Student: The target is CsgC, a curli assembly protein from Gammaproteobacteria. Its sequence is: MLLLWLSLSPSGWAGESEPAKEAKVIPKISLNVQQGPTGLSLAPTLQSDQSGVVTFALDLWSQGAGGRSHQRQSGEAELVANRPHGVGRLSLGLACPYQARIRLQLWQGALLLSEIDQTFECPSSP

The starting design is a 75-residue minibinder: GPKPEVRDVRFSRDEDTSVLVIELGSLHLELTAYGASFEDVLEMVRRDLPFQLDEETWERIKRLAREAYERVRRQ

This is the structural model for those sequences.
């Protein structure tokens, strides 16, 4: 029985070229760093074109006259599409010279979505 | 916004490395300090951590941190 031939309308024109592929939304990170002779501050913001929940991990390694330390913050961020979302505001009182490394990672479950890893230095006075 | 709850404060030390962990609401805070006394760790938390914490929350964190420190010493 060949009744299915009635459904063989021109399929080539509506070329379905891809199965449903999950579009991955990668939030954009802005660290918003302010660096000065008495310290370093940051107010990181996240922005995505889609709403959703991500988790973040912010690491700061610092070294200077006051010693060496590593700070880690982590938590959830509930993003609203096309609106900046602040995470982990951080302010350090550091006298030059110092080095600071900042890493901010964004995750959705076990999937790494985005990462920034930057180093900041304040040398001795000129 | 709502006042964050101090859910846990933990302290550990191995050789010269001290780790203070604070669970504050849904936020996980962890400070690792090298060659620091416990008093130095508290000062680092107060000075270098990012939040404006109200006085009551800060006093609770200090109290719990000292209790955790004393347990480590006593063991």

Where does it sit on the target?

Tutor: Along the target strand running from R68 to G75, and against the neighbouring loop from G88 to L94. The binder's third strand pairs with that strand through backbone hydrogen bonds, while its first helix and the following loop face the target loop. All structures and binding outcomes here are computed predictions, not assay measurements.

Student: What happens in the first round, with L27H/L49Q?

Tutor: Binder L27, on the third strand, rests against target F56, and L49, in the helix, grazes target S91. The pair scores about level with the start, which remains the incumbent, meaning the best design so far. H27 still meets F56, and Q49 lightly brushes target R89 and L90. Probably the histidine ring can stand in for leucine, while L49 has little contact to lose.

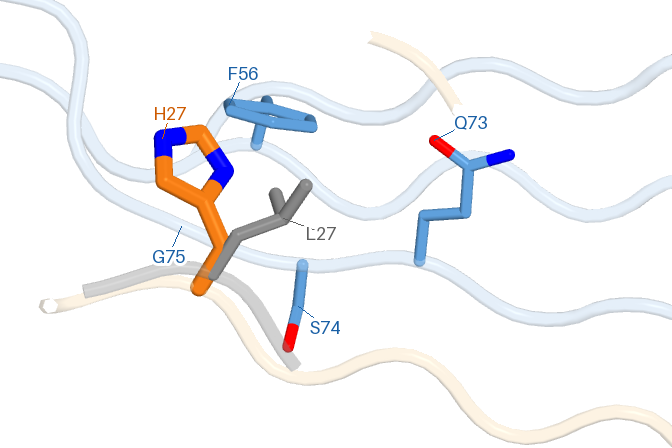
Binder L27H beside target F56, Q73, S74 and G75, with the old side chain gray, the new one orange and target residues blue. Throughout, dashed lines are the polar contacts of just the one model drawn; the text counts only contacts that most of the models share.

Student: What about P50K?

Tutor: Binder P50, in the loop after the helix, lies against target Q73, R89 and L90. The variant is a far better predicted binder and becomes the incumbent. K50 itself only skims target S91, but binder D48 gains a hydrogen bond to target Q71, and binder F51 settles against target R89. Proline restricts the backbone, so replacing it may let its neighbours seat better.

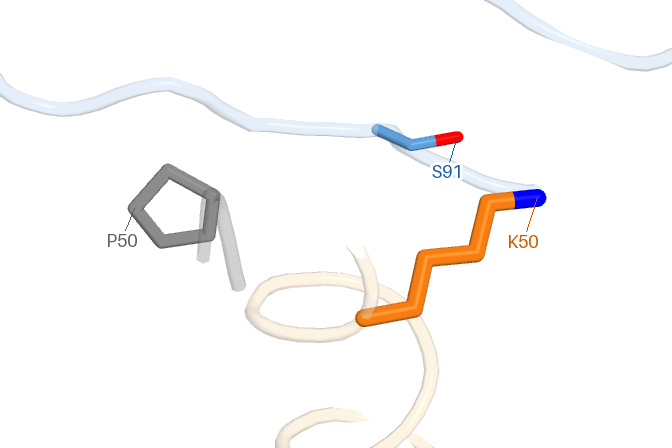
Binder P50K near target S91, with the old binder laid onto the new pose.

Student: And reversing that charge with K50E?

Tutor: Binder K50 has just that light contact with target S91. Glutamate is predicted to diminish binding, so lysine stays. E50 makes no consistent contact with the target. Its negative charge may be unwelcome so close to binder D48, although the contacts alone say little about the cause.

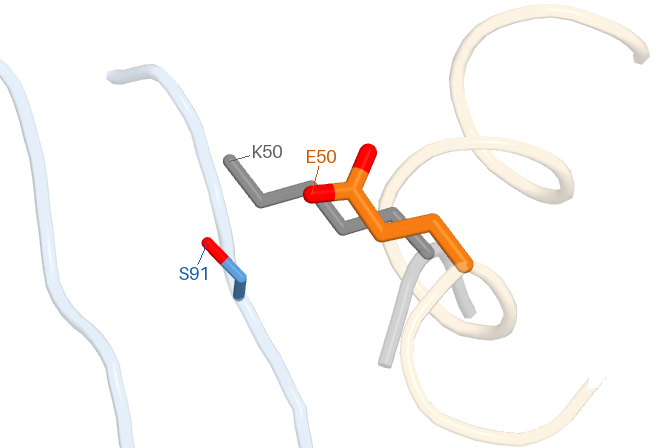
Binder K50E near target S91.

Student: What does T32I do on the pairing strand?

Tutor: Binder T32 shares a backbone hydrogen bond with target H70. This substitution scores below the incumbent and is dropped. I32 keeps the bond and adds packing against H70. Meanwhile, binder D48 gains a backbone bond to target S91 and contact with L92, but loses its hydrogen bond to target Q71. That rearrangement may cost more than the added packing returns.

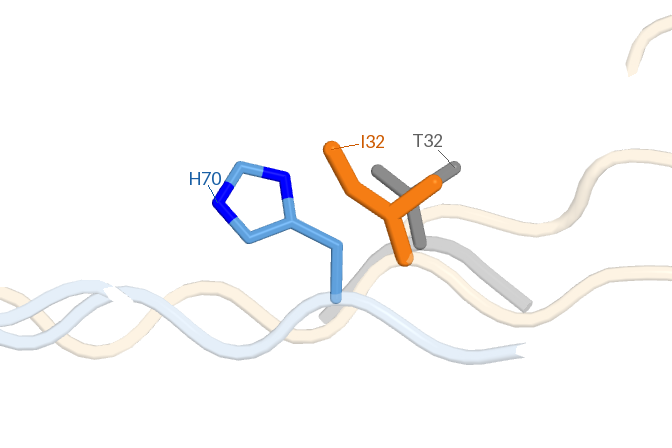
Binder T32I beside target H70.

Student: How does L29I fare?

Tutor: Binder L29, on the same strand, leans on target Q71 and Q73. Isoleucine is predicted to boost binding and is carried forward. It touches the same residues, so new partners do not explain the gain. Side chains branched at the beta carbon suit strands, and this one may steady the pairing edge.

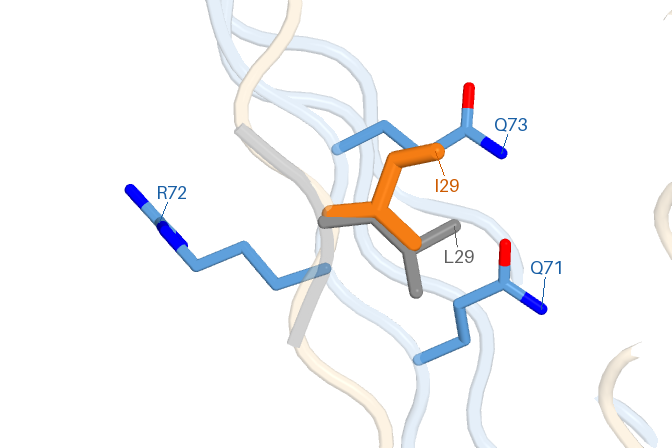
Binder L29I with target Q71, R72 and Q73.

Student: What if its neighbour turns polar, with L31Q?

Tutor: Binder L31 sits against target Q71. Glutamine is predicted to be tolerated, with no clear change, and the incumbent keeps leucine. Q31 preserves the packing and adds a hydrogen bond to Q71. Polar groups give up bonds to water when they pair, which may leave little net profit.

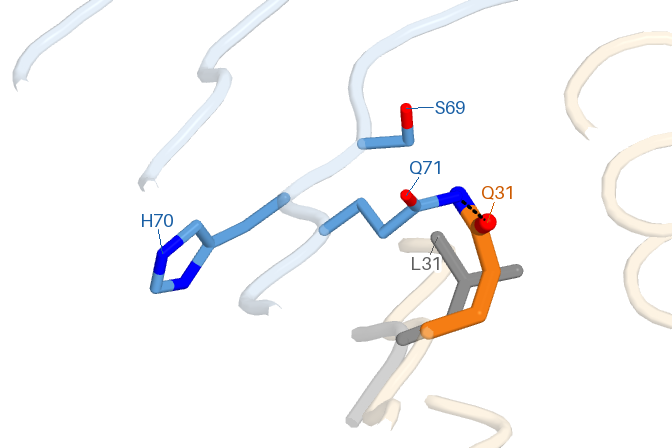
Binder L31Q with target S69, H70 and Q71.

Student: And Y34E, further along the strand?

Tutor: Binder Y34 makes a backbone hydrogen bond with target R68 and lies against both R68 and S69. The variant is expected to be a weaker binder, so tyrosine remains. E34 retains the R68 contacts and even forms a salt bridge there, but no longer reaches S69. An exposed charge pair apparently cannot replace the broad surface of the ring.

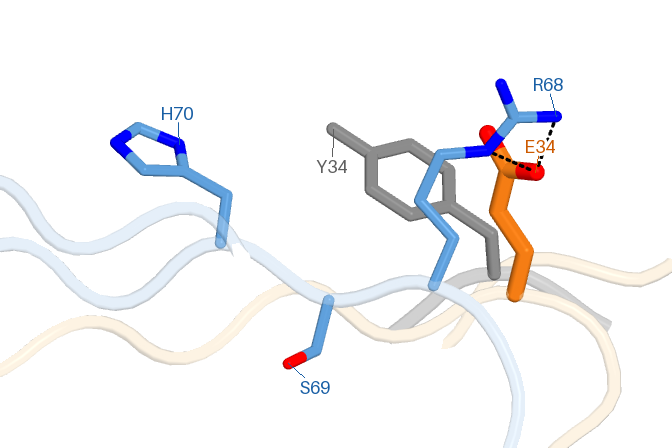
Binder Y34E beside target R68, S69 and H70.

Student: What does the round with R47E show?

Tutor: Binder R47, in the helix, touches target G93 and hydrogen bonds to its backbone. Predicted binding is about unchanged, and arginine is retained. E47 instead makes a backbone hydrogen bond to target S91, so one attachment to the loop may compensate for another.

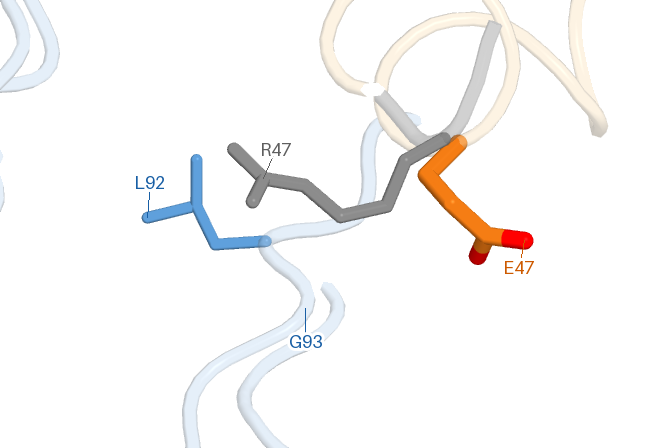
Binder R47E near target L92 and G93.

Student: How about L27Y/E30N?

Tutor: On the binder's strand, L27 contacts target F56, and E30 pairs its backbone with target R72. The result is a poorer predicted binder, and neither substitution is kept. Y27 leaves F56 and only grazes target S74, while N30 holds the backbone bond. Binder D48 switches from target Q71 to S69, binder Y34 loses S69, and binder M44 meets target G67 and R68. The interface seems to shift, and either substitution could be responsible.

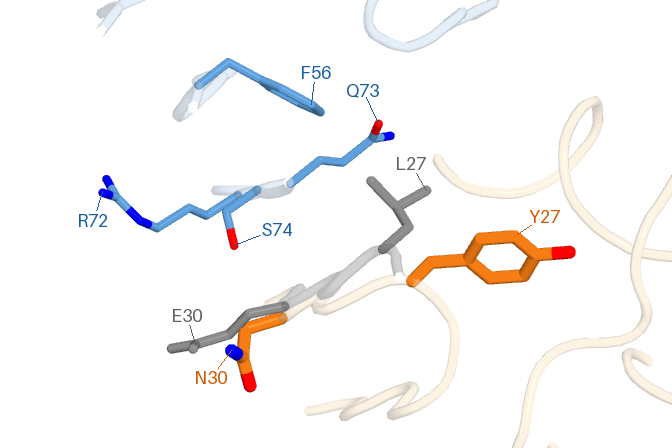
Binder L27Y/E30N with target F56, R72, Q73 and S74.

Student: And A33G/F51Y?

Tutor: Binder A33, on the strand, has marginal contact with target R68 and S69, while F51, in the loop, now rests on target S91. Together the substitutions are predicted to be advantageous, giving a new incumbent. G33 and Y51 keep those same contacts, and binder R47 gains packing against target L94. A subtle repositioning of the helix could be the reason, but neither substitution can be credited alone.

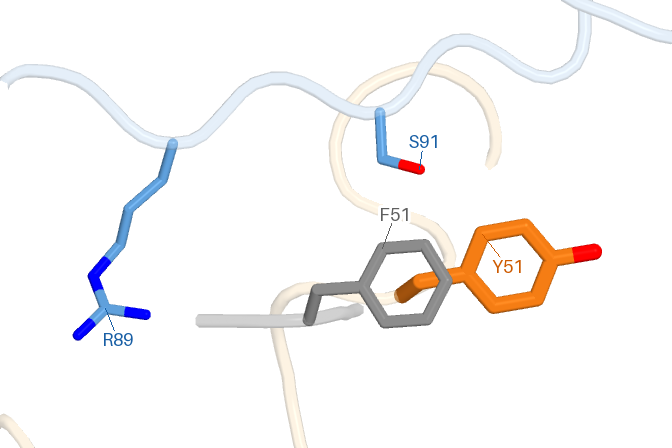
Binder F51Y near target R89 and S91.

Student: What happens with a different ring, Y34H?

Tutor: In this incumbent, binder Y34 spans target R68, S69 and H70. Histidine scores below it and is set aside. H34 keeps only the backbone bond and packing with R68. Binder I29, R47 and Q52 also lose their packing against target Q71, L94 and R89, respectively. The smaller ring probably covers too little of the target strand.

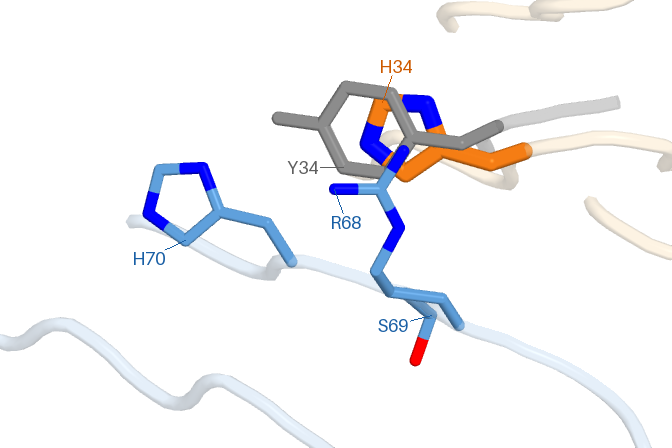
Binder Y34H beside target R68, S69 and H70.

Student: And Y34Q/R47Y?

Tutor: Binder Y34 covers that same stretch. Binder R47 now hydrogen bonds to target S69, pairs its backbone with G93, and lies along G93 and L94. The combination is predicted to diminish binding, so the incumbent stands. Q34 holds only R68, while Y47 packs against target S91, L92 and G93 without arginine's hydrogen bonds. Binder L49 gains target L90, but binder I29, M44 and Y51 lose contacts. The result fits the other replacements of Y34, though R47Y may contribute.

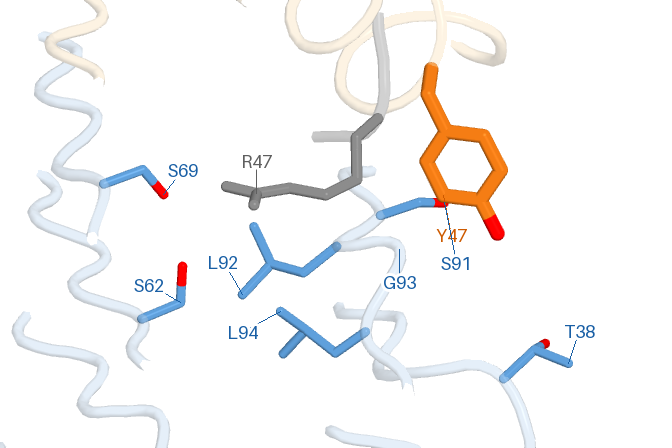
Binder R47Y among target residues including S69, S91, L92, G93 and L94.

Student: What does E30A do by itself?

Tutor: Binder E30 meets the target through its backbone bond with R72. Alanine makes a far poorer predicted binder and is rejected. That bond survives, yet binder L27 loses target F56, Y34 loses target S69, and D48 trades target Q71 for S69, much as with L27Y/E30N. Glutamate's attraction to the positive R72 might help align the strands, but no salt bridge is evident, so this remains an inference.

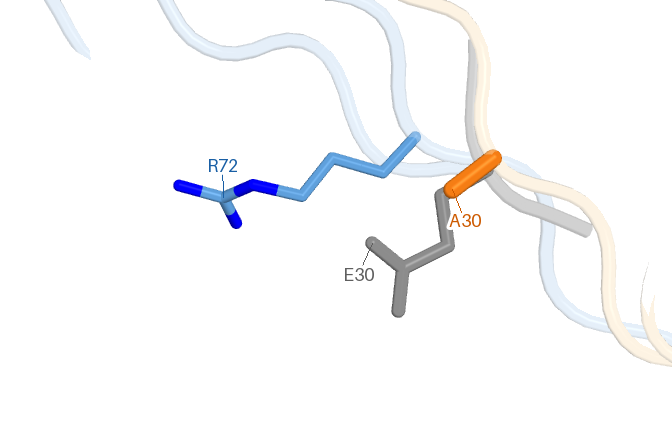
Binder E30A beside target R72.

Student: Back in the helix, what about D48K?

Tutor: Binder D48 links both parts of the site, with a hydrogen bond to target Q71, a backbone bond with S91 and packing against L92. Lysine is predicted to be severely damaging, so aspartate stays. K48 merely brushes target Q71, L90 and S91, and binder R47 loses its packing on target G93 and L94. A long, positive side chain probably cannot fit where the short, acidic one sits.

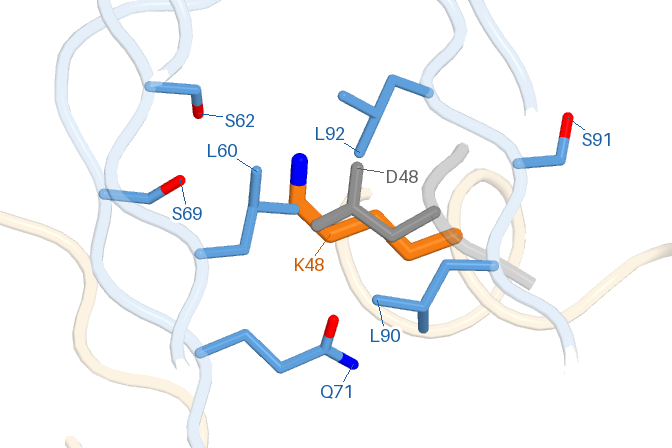
Binder D48K among target residues including Q71, L90, S91 and L92.

Student: How does S26N/L27A compare?

Tutor: Binder S26, in the loop before the pairing strand, hardly reaches target S74 and G75, whereas L27 now nestles among target F56, Q73 and R89. This variant scores far below the incumbent and is discarded. N26 is as peripheral as serine, but A27 loses all that packing and just skims S74. The missing hydrophobic bulk is the likelier cause, although this round does not isolate it.

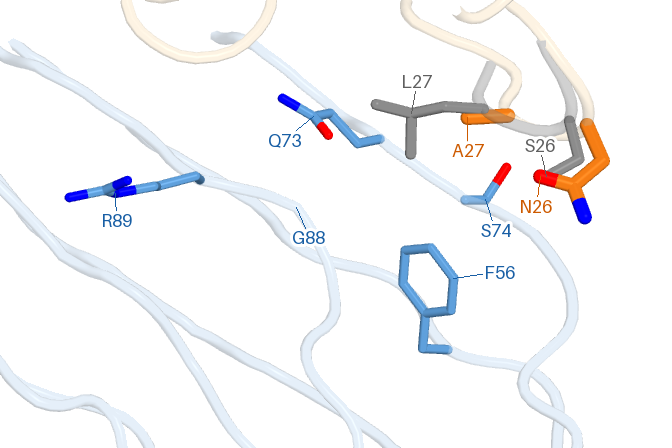
Binder S26N/L27A with target F56, Q73, S74, G88 and R89.

Student: And changing only the serine, with S26H?

Tutor: Binder S26 again starts at the fringe of target S74 and G75. Histidine is predicted to be neutral, and the incumbent is unchanged. H26 has the same faint contacts. This suggests a permissive position and supports, without proving, the idea that L27A drives the previous loss.

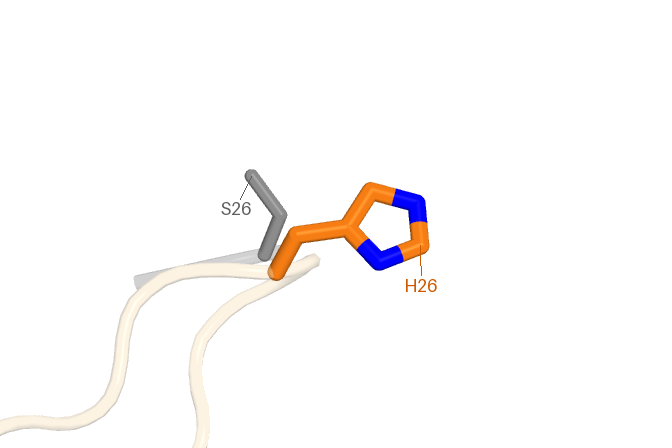
Binder S26H, with no target residue close enough to be drawn.

Student: What about R47Q/D48P?

Tutor: These binder helix residues hydrogen bond to target S69 and Q71 and hold the target loop from S91 to L94. The variant is expected to be a much weaker binder and is not adopted. Q47 retains only a hydrogen bond to the G93 backbone, and P48 touches target L90 and L92 but forms no hydrogen bonds. Proline lacks both a carboxylate and a backbone NH, and can distort a helix. Since R47E is tolerated in an earlier incumbent, D48P is the stronger suspect, though the effects are not separated.

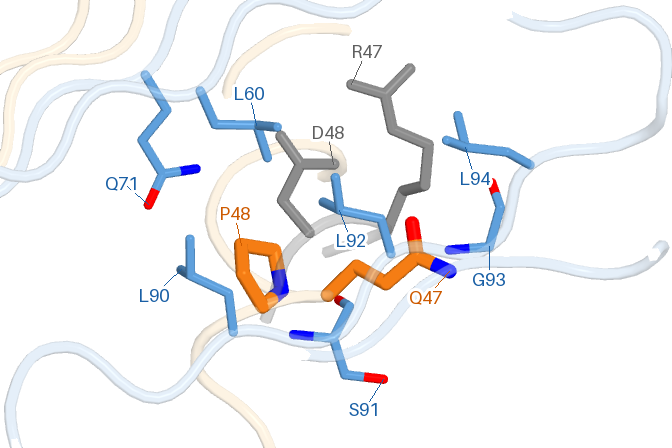
Binder R47Q/D48P with target L60, Q71 and L90 through L94.

Student: And S26D/Q52W?

Tutor: Binder S26 lies loosely by target S74 and G75, while Q52, in the loop after the helix, packs against target R89 and makes a backbone hydrogen bond to it. The pair scores about even with the incumbent, which stays. D26 remains peripheral, and W52 covers target G88 and R89 and bonds to the R89 backbone. However, binder I29 and D48 lose their contacts with target Q71, and Y51 loses target S91, so gains and losses may cancel.

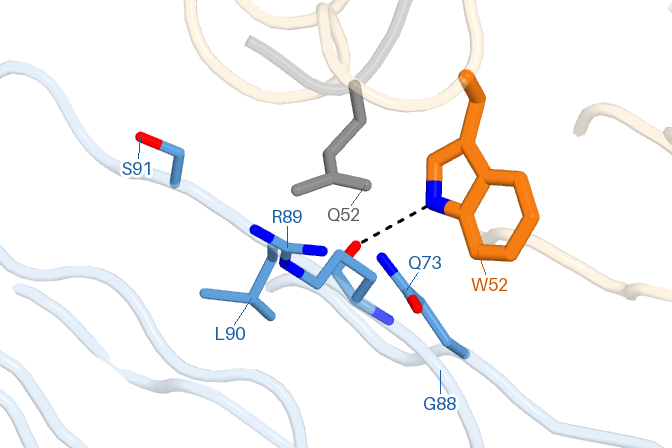
Binder Q52W with target Q73 and G88 through S91.

Student: Which design is best overall?

Tutor: The one carrying L29I/A33G/P50K/F51Y. It is a far better predicted binder than the start, and its interface is modelled with confidence. Its sequence is: GPKPEVRDVRFSRDEDTSVLVIELGSLHIELTGYGASFEDVLEMVRRDLKYQLDEETWERIKRLAREAYERVRRQ

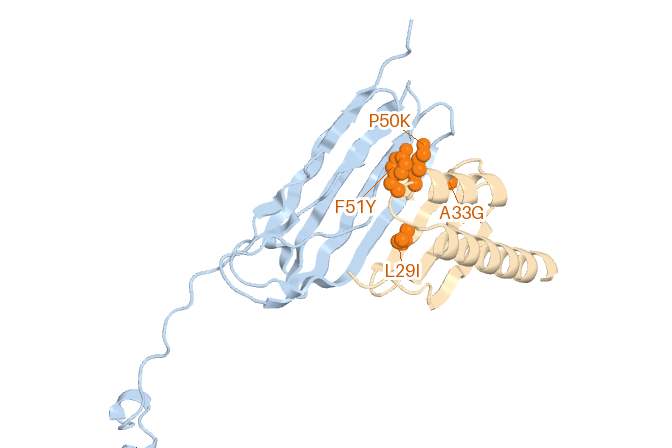
The whole final complex, with the target pale blue, the binder pale orange and side chains that differ from the start as orange spheres.

Student: So what does this target want from a binder?

Tutor: The predictions favor a strand whose backbone, at binder positions 28, 30, 32 and 34, pairs with target S74, R72, H70 and R68. Along it, they prefer a medium-sized side chain such as leucine at 27 against target F56, isoleucine at 29, glutamate at 30, threonine over isoleucine at 32, and a broad tyrosine ring at 34. In the helix, they favor a short, acidic D48 bridging target Q71 and the loop around S91. Lysine is preferred at binder position 50, and G33 with Y51 is favored as a pair.

Binder positions 26, 31 and 47 appear more forgiving. The predictions argue against proline at 50, lysine or proline at 48, alanine at 30 and probably at 27, and trading the reach of Y34 for a smaller side chain, even one that adds a salt bridge.